The target is a bacterial phosphohydrolase.

Target sequence: MKYLRVKLTRALVAYFGGDDRRIEHALCVLQQVDRLIDAHPGCDPDIAVASALLHDVGIKVSEEKLGYNNGKTQEEYGPVVAGDMLRNIGFPADKLDVVTKIIGNHHSPSRYDYPELALLKEADRNVNRQEELQHSPDGHPATCVEAR

Starting antibody Fv, numbered sequentially along each chain: VH: DVQLQESGPSLVKPSQTLSLTCSVTGDSIVYGEWSWIRKFPGNRLEYMGYVFKRGNTGYNPSLKSRISITRDTSKNQYYLDLNSVTTEDTATYYCANDSEGYWGQGTLVTVSA VL: DIVLTQSPATLSVTPGNSVSLSCRASQSIDDELHWYQQKSHESPRLLIKYASTLESGIPSRFSGSGSGTDFTLSINSVETEDFGMYFCQQAKPSLLTFGGGTKLEIK

Computed backbone of the complex, before any changes:
Amino acid sequence: MKYLRVKLTRALVAYFGGDDRRIEHALCVLQQVDRLIDAHPGCDPDIAVASALLHDVGIKVSEEKLGYNNGKTQEEYGPVVAGDMLRNIGFPADKLDVVTKIIGNHHSPSRYDYPELALLKEADRNVNRQEELQHSPDGHPATCVEAR
Amino acid sequence: DVQLQESGPSLVKPSQTLSLTCSVTGDSIVYGEWSWIRKFPGNRLEYMGYVFKRGNTGYNPSLKSRISITRDTSKNQYYLDLNSVTTEDTATYYCANDSEGYWGQGTLVTVSA
Amino acid sequence: DIVLTQSPATLSVTPGNSVSLSCRASQSIDDELHWYQQKSHESPRLLIKYASTLESGIPSRFSGSGSGTDFTLSINSVETEDFGMYFCQQAKPSLLTFGGGTKLEIK
């Protein structure tokens, strides 16, 4: 899809607003997806990009309704939010269905054989590991772009 | 190969705090939901709670006033503290990441005067 | 809170015969049900995820069926290694819960 990254990044920034950490996390996951996609044969680039950018959109709804989030609440709330955002930019309906299923399963045991689901899980794991090390009690803030 | 190993006392007196450690090797506890589950005499399993990324937790409501699950990502360990134990807390305690299918071997904790 | 009721509590079977174990949820959980096996002195092992999907490495004699409130674990031609406890677990967004278990023992 033409300009997918720009369209989804704009939508993501509008959705999270001043929550820079969640926006930066999504961009770092996309960076990992770009690095890893060749090791996951059969991935659709549009599905992989959309999944990376939108996988955490359920967190905001979870925290507004419940005051907390976990893997299950993200999977419950994320698909509807992501689906609406994708429809709004004209994302193909068949690929939209796959992205929302991936988001609805990105923490739980894999329900589907989508290569983009396996790719997203690996990318998200890597970014979370990096972020935790960089936010240690030593107080060293960093983004994925600060790694050398 | 991911391995989980419970450690801590096998005997705790009533009214004390039961404290257990789960040491994880082969994977980082930064990602995923890392749980405590116990099996009572008579083979009933109870999901006690979890710790999630960034230290977020969820607890079984029946334990919410007594339970604390914490982690130390630098040691790749997470912990169970269960306050004010009674003989009804006698069980085999497991650490687990049940979404990935990883379970510890379990440790029997007896609560007895 | 969702309650899972497993039946029977104990099931005696001669090796080579087939059995079915029941798990009933107090309200619909769609297909969000997993089955675990626990042999004596071992940790629980995941057998079936999402009611019917066999976990990697689990023998094909195990199968799961059902959705909503009524779920079944079937073992075709029980082997001696299959004896032990079987638990269902619901995985809806509420806190995870286990059924009371079914003990599968030699007849």

All structures and outcomes here come from computer predictions, and none has been measured at the bench.

The first mutant combines H:p.Tyr50Thr and H:p.Arg54Phe, and predicted binding is sharply reduced. (H: and L: mark the antibody's heavy and light chains; unprefixed residues belong to the target.) In the starting design, our baseline, H:Tyr50 of CDR-H2 hydrogen-bonds to Asn70 and rests against it, while H:Arg54 lies along Arg21 despite their shared charge. Phenylalanine would remove that repulsion, but threonine is probably too short to reach Asn70. The mutant has no reliable modelled pose, and the blame cannot be divided between the mutations.

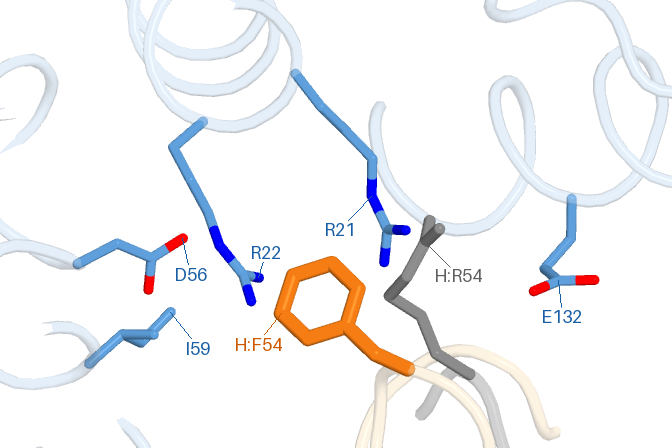
H:p.Arg54Phe near Arg21, Arg22 and Glu132, with the old side chain in gray, the new one in orange and target residues in blue. Throughout, dashed lines are the polar contacts of just the one model drawn; the text goes by what most predictions agree on, which may be fewer bonds.

H:p.Tyr31Lys, in CDR-H1, is predicted to weaken binding. The tyrosine sits among His107, Asp124, Arg125 and Asn128, hydrogen-bonding to Asp124 and the backbone of His106. Lysine makes a salt bridge with Asp124 and still touches Arg125 and Asn128, but it gives up both histidines, and H:Ser28 loses Arg129. A charge pair apparently cannot replace a ring that spans the site.

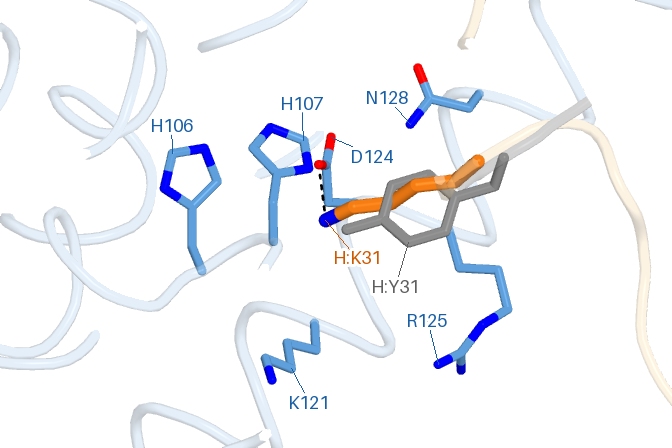
H:p.Tyr31Lys among His106, His107, Asp124, Arg125 and Asn128.

Next door, H:p.Val30Trp scores below the baseline. Valine nestles against Asn128, Arg129 and Glu132 on a target helix, whereas tryptophan keeps only Asn128 and Glu132. H:Ser28 trades Arg129 for a hydrogen bond to Glu132, the salt bridge from H:Arg71 to Glu132 breaks, and H:Ser99 leaves Pro109. The bulky indole seems to push its neighbors out of place.

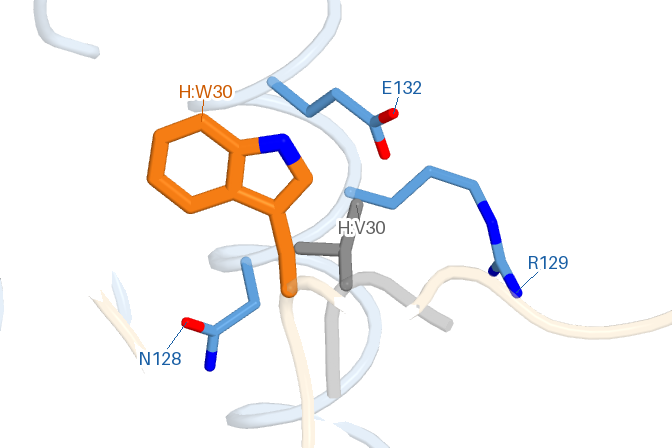
H:p.Val30Trp beside Asn128, Arg129 and Glu132.

With H:p.Phe52His and H:p.Lys53Asn together in CDR-H2, the modelled interaction gets weaker. H:Phe52 lies against Asn70, Gly71 and His107, but histidine only grazes the latter two. Asparagine hydrogen-bonds to Asn128, which the lysine merely brushed, and H:Ser28 again loses Arg129. The lost ring packing may outweigh the new bond, though this pair alone cannot show it.

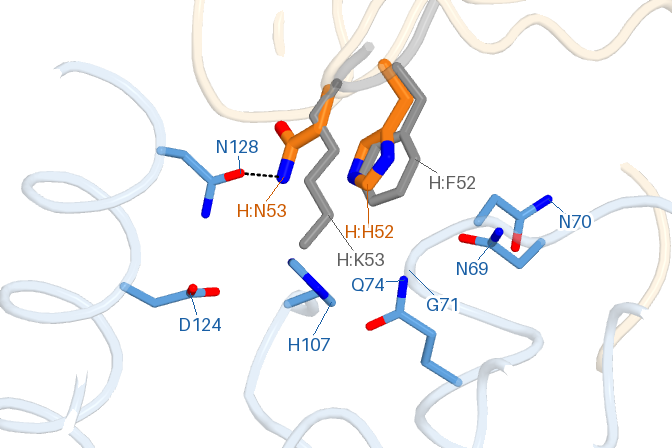
H:p.Phe52His and H:p.Lys53Asn with Asn70, Gly71, His107 and Asn128.

Pairing H:p.Tyr31Gln with L:p.Asp31Trp makes predicted affinity fall steeply. Glutamine can hydrogen-bond but lacks the tyrosine's flat face, and tryptophan in CDR-L1 cannot keep the aspartate's salt bridge with Arg111. No dependable complex is predicted, and either loss could be responsible.

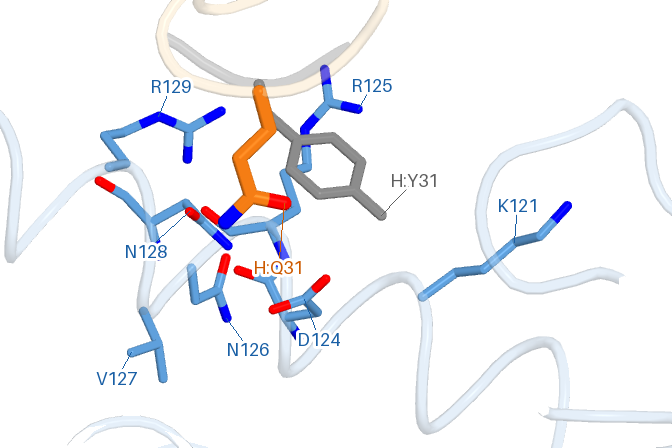
H:p.Tyr31Gln laid onto the baseline's pose, near Asp124, Arg125 and Asn128.

With H:p.Val30Thr, predicted binding is improved. Threonine keeps valine's contacts with Arg129 and Glu132 and lets go of Asn128. Elsewhere, the backbone of H:Arg54 gains a hydrogen bond to Glu132, while H:Ser99 comes off Pro109. Threonine is nearly valine's shape, with a hydroxyl replacing one methyl, so it plausibly suits these charged neighbors without tryptophan's crowding. This mutant becomes the baseline.

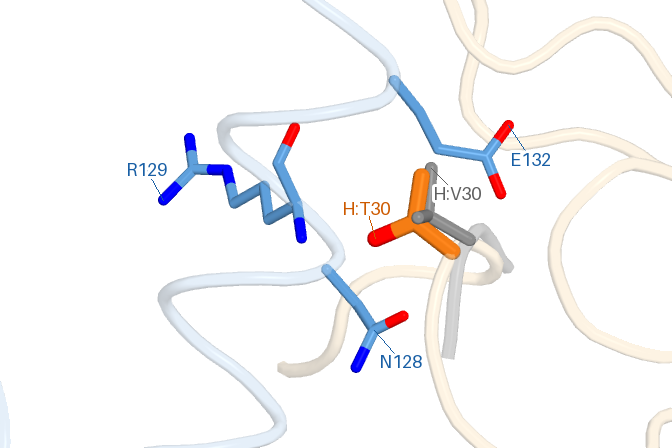
H:p.Val30Thr beside Asn128, Arg129 and Glu132.

H:p.Tyr50Glu scores below that new baseline. Where tyrosine both packed and hydrogen-bonded, glutamate hardly reaches Asn70. H:Lys53 picks up a salt bridge with Asp56, but the backbone of L:Ala91 loses its hydrogen bond to Lys72. The grip on this stretch of the target appears to depend on the ring's reach and surface.

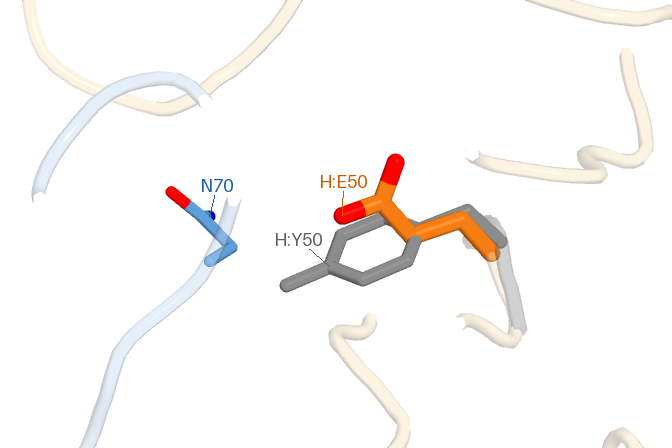
H:p.Tyr50Glu next to Asn70.

The CDR-H1 pair H:p.Ser28Ile and H:p.Tyr31Pro is predicted to weaken binding severely. Serine was resting on Arg129, and isoleucine puts a larger, greasy group beside that charge. Proline removes the aromatic ring and the hydroxyl available to the His106 backbone, and it restricts the loop. The tyrosine is the likelier culprit given the lysine result, but there is no trustworthy pose or isolated mutation to confirm it.

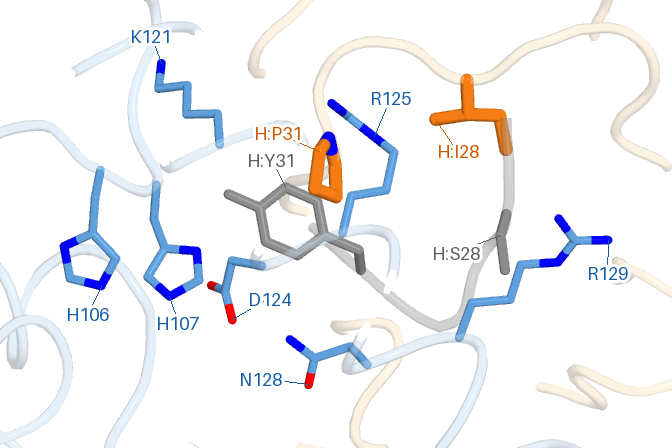
H:p.Ser28Ile and H:p.Tyr31Pro laid onto the baseline's pose, with His106, His107, Asp124, Arg125 and Arg129.

On the light chain, L:p.Tyr50Lys with L:p.Ser94Ala scores far below the baseline. L:Tyr50, in CDR-L2, lies across Pro109 and Arg111 and hydrogen-bonds to Asn105 and the Pro109 backbone. Lysine would drop the ring and bring a positive charge close to Arg111. L:Ser94, in CDR-L3, has no stable contact in the baseline, so suspicion falls on the tyrosine, although the mutant cannot be placed with confidence.

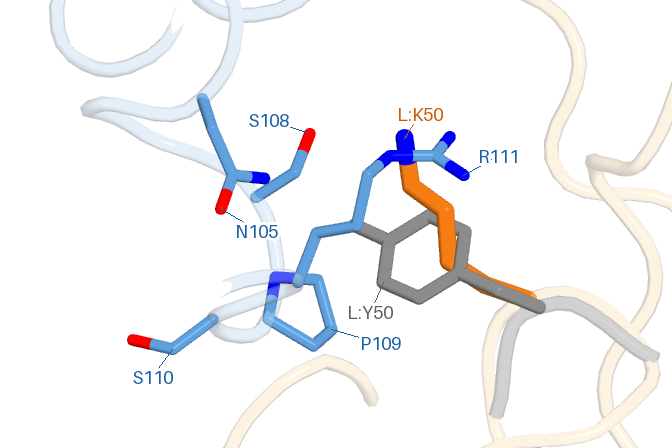
L:p.Tyr50Lys laid onto the baseline's pose, near Asn105, Pro109 and Arg111.

When H:p.Phe52His is made alone, predicted affinity falls a long way. Histidine keeps Asn70 but loses Gly71 and His107, and H:Tyr31 also parts from His107. The smaller, more polar ring probably fails to fill the space between these target loops and to support the neighboring packing. The earlier double mutant dropped less, but it had a different baseline, so we cannot conclude that H:Asn53 compensated.

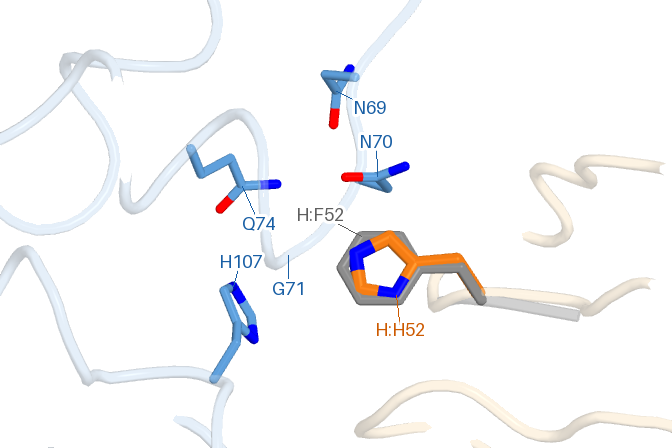
H:p.Phe52His among Asn70, Gly71 and His107.

For H:p.Tyr50Gln, the modelled interaction gets much weaker. An amide could in principle replace tyrosine's hydrogen bond to Asn70, yet no convincing pose emerges. As with glutamate, a flexible polar chain seems a poor substitute for the ring. The contacts do not explain why glutamine fares worse than glutamate.

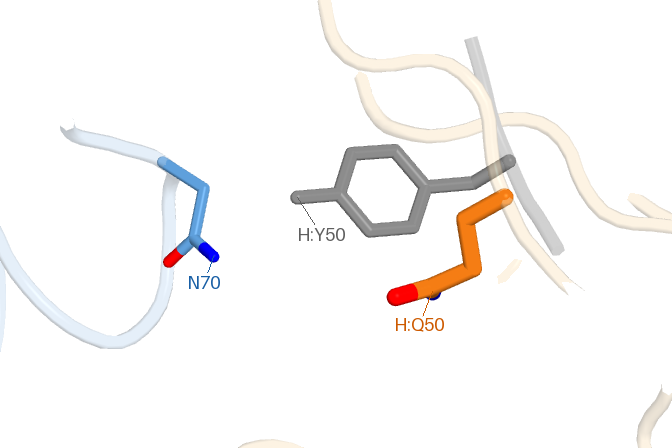
H:p.Tyr50Gln next to Asn70.

Combining H:p.Arg54Ser and L:p.Tyr50Leu greatly reduces predicted binding. In this baseline H:Arg54 forms a salt bridge with Glu131, besides touching Arg21 and bonding to Glu132 through its backbone. Serine cannot make that bridge, and leucine, though it might cover Pro109, has no hydroxyl for Asn105 or the Pro109 backbone. The binding mode becomes uncertain, and the two effects cannot be separated.

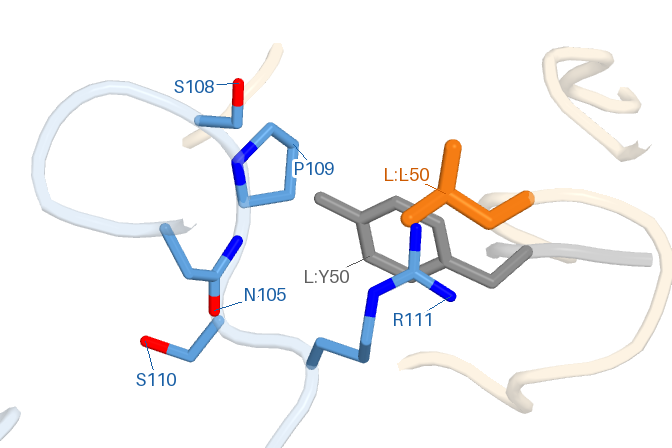
L:p.Tyr50Leu laid onto the baseline's pose, near Asn105, Pro109 and Arg111.

L:p.Asp31Gly lowers predicted affinity. The salt bridge with Arg111 disappears, glycine makes no lasting contact in its place, and the other contacts hold. That suggests the charge pair is useful in itself, although glycine may also loosen CDR-L1.

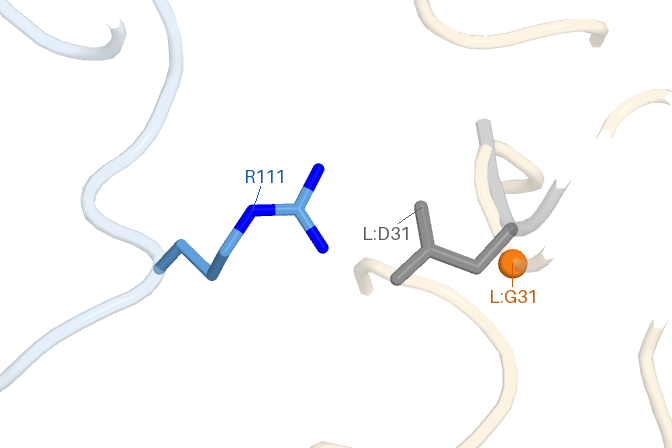
L:p.Asp31Gly next to Arg111.

L:p.Tyr50Asn scores far below the baseline. Asparagine can hydrogen-bond, but it is probably too short to reach Asn105 while covering Pro109 and Arg111, and the model finds no credible pose. This single mutation shows that replacing the tyrosine is enough to cause a large predicted loss, consistent with the lysine and leucine double mutants.

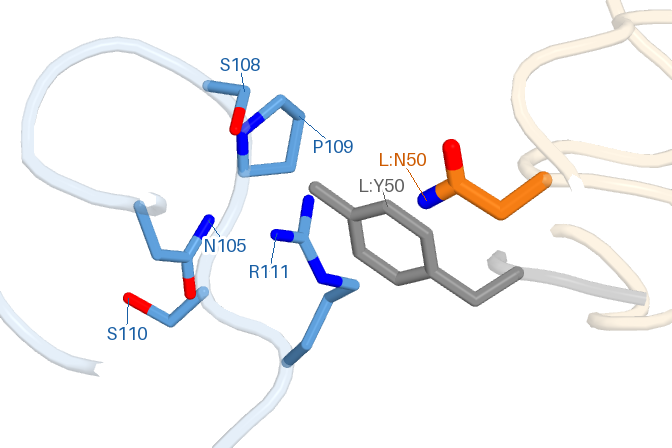
L:p.Tyr50Asn near Asn105, Pro109 and Arg111.

Together, H:p.Asn56Asp and L:p.Lys49Leu are predicted to strengthen binding. The framework residue L:Lys49 hydrogen-bonded to the Ser110 backbone, whereas leucine settles against Pro109, beside L:Tyr50. Proline's ring is a natural partner for a hydrophobic side chain, and removing a positive charge near Arg111 may help too. Heavy-chain position 56, in CDR-H2, has no persistent target contact before or after. Leucine offers the more visible explanation, but neither mutation is tested alone. Both are kept.

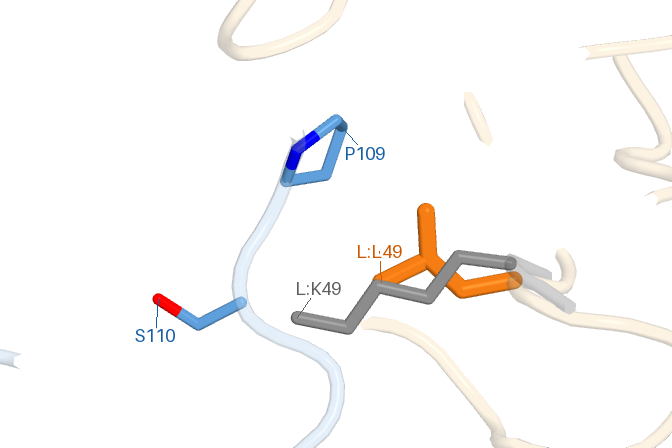
L:p.Lys49Leu beside Pro109 and Ser110.

The best design therefore carries H:p.Val30Thr, H:p.Asn56Asp and L:p.Lys49Leu. It scores far above the start, with a confidently predicted interface.

Final sequence: VH: DVQLQESGPSLVKPSQTLSLTCSVTGDSITYGEWSWIRKFPGNRLEYMGYVFKRGDTGYNPSLKSRISITRDTSKNQYYLDLNSVTTEDTATYYCANDSEGYWGQGTLVTVSA VL: DIVLTQSPATLSVTPGNSVSLSCRASQSIDDELHWYQQKSHESPRLLILYASTLESGIPSRFSGSGSGTDFTLSINSVETEDFGMYFCQQAKPSLLTFGGGTKLEIK

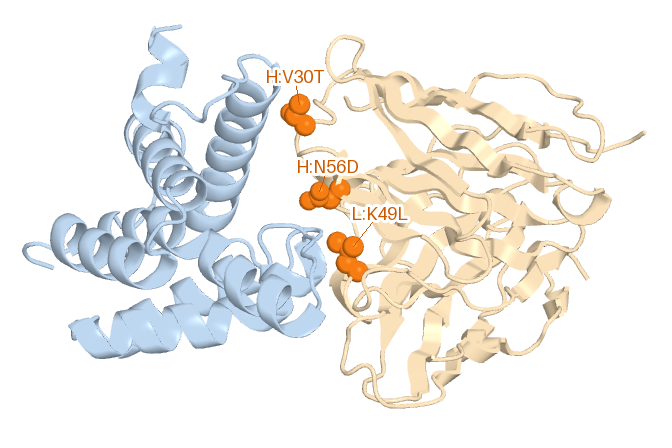
The final complex, with the target in pale blue, the binder in pale orange and side chains that differ from the start as orange spheres.

For this target, the predictions favor aromatic side chains at the core of the interface: H:Tyr31 between His106, His107 and the Asp124 helix, H:Tyr50 on Asn70, H:Phe52 against Asn70, Gly71 and His107, and L:Tyr50 over Pro109 and Arg111 with its hydrogen bond to Asn105. Around them, they favor a small polar residue at H:30 and an acid at L:31 facing Arg111. Leucine at L:49 and aspartate at H:56 are supported as a pair.

The final model also pairs H:Asp27 with Arg125, H:Arg71 with Glu132 and L:Glu32 with Arg111, though no mutation tests those residues. H:Arg54 seems worth keeping despite nearby Arg21, with the caveat that it is only replaced alongside a key tyrosine. The predictions argue against bulk at H:30, against stripping the charge from L:31 and, above all, against trading the core rings for smaller or flexible side chains, even ones that offer a new salt bridge or hydrogen bond.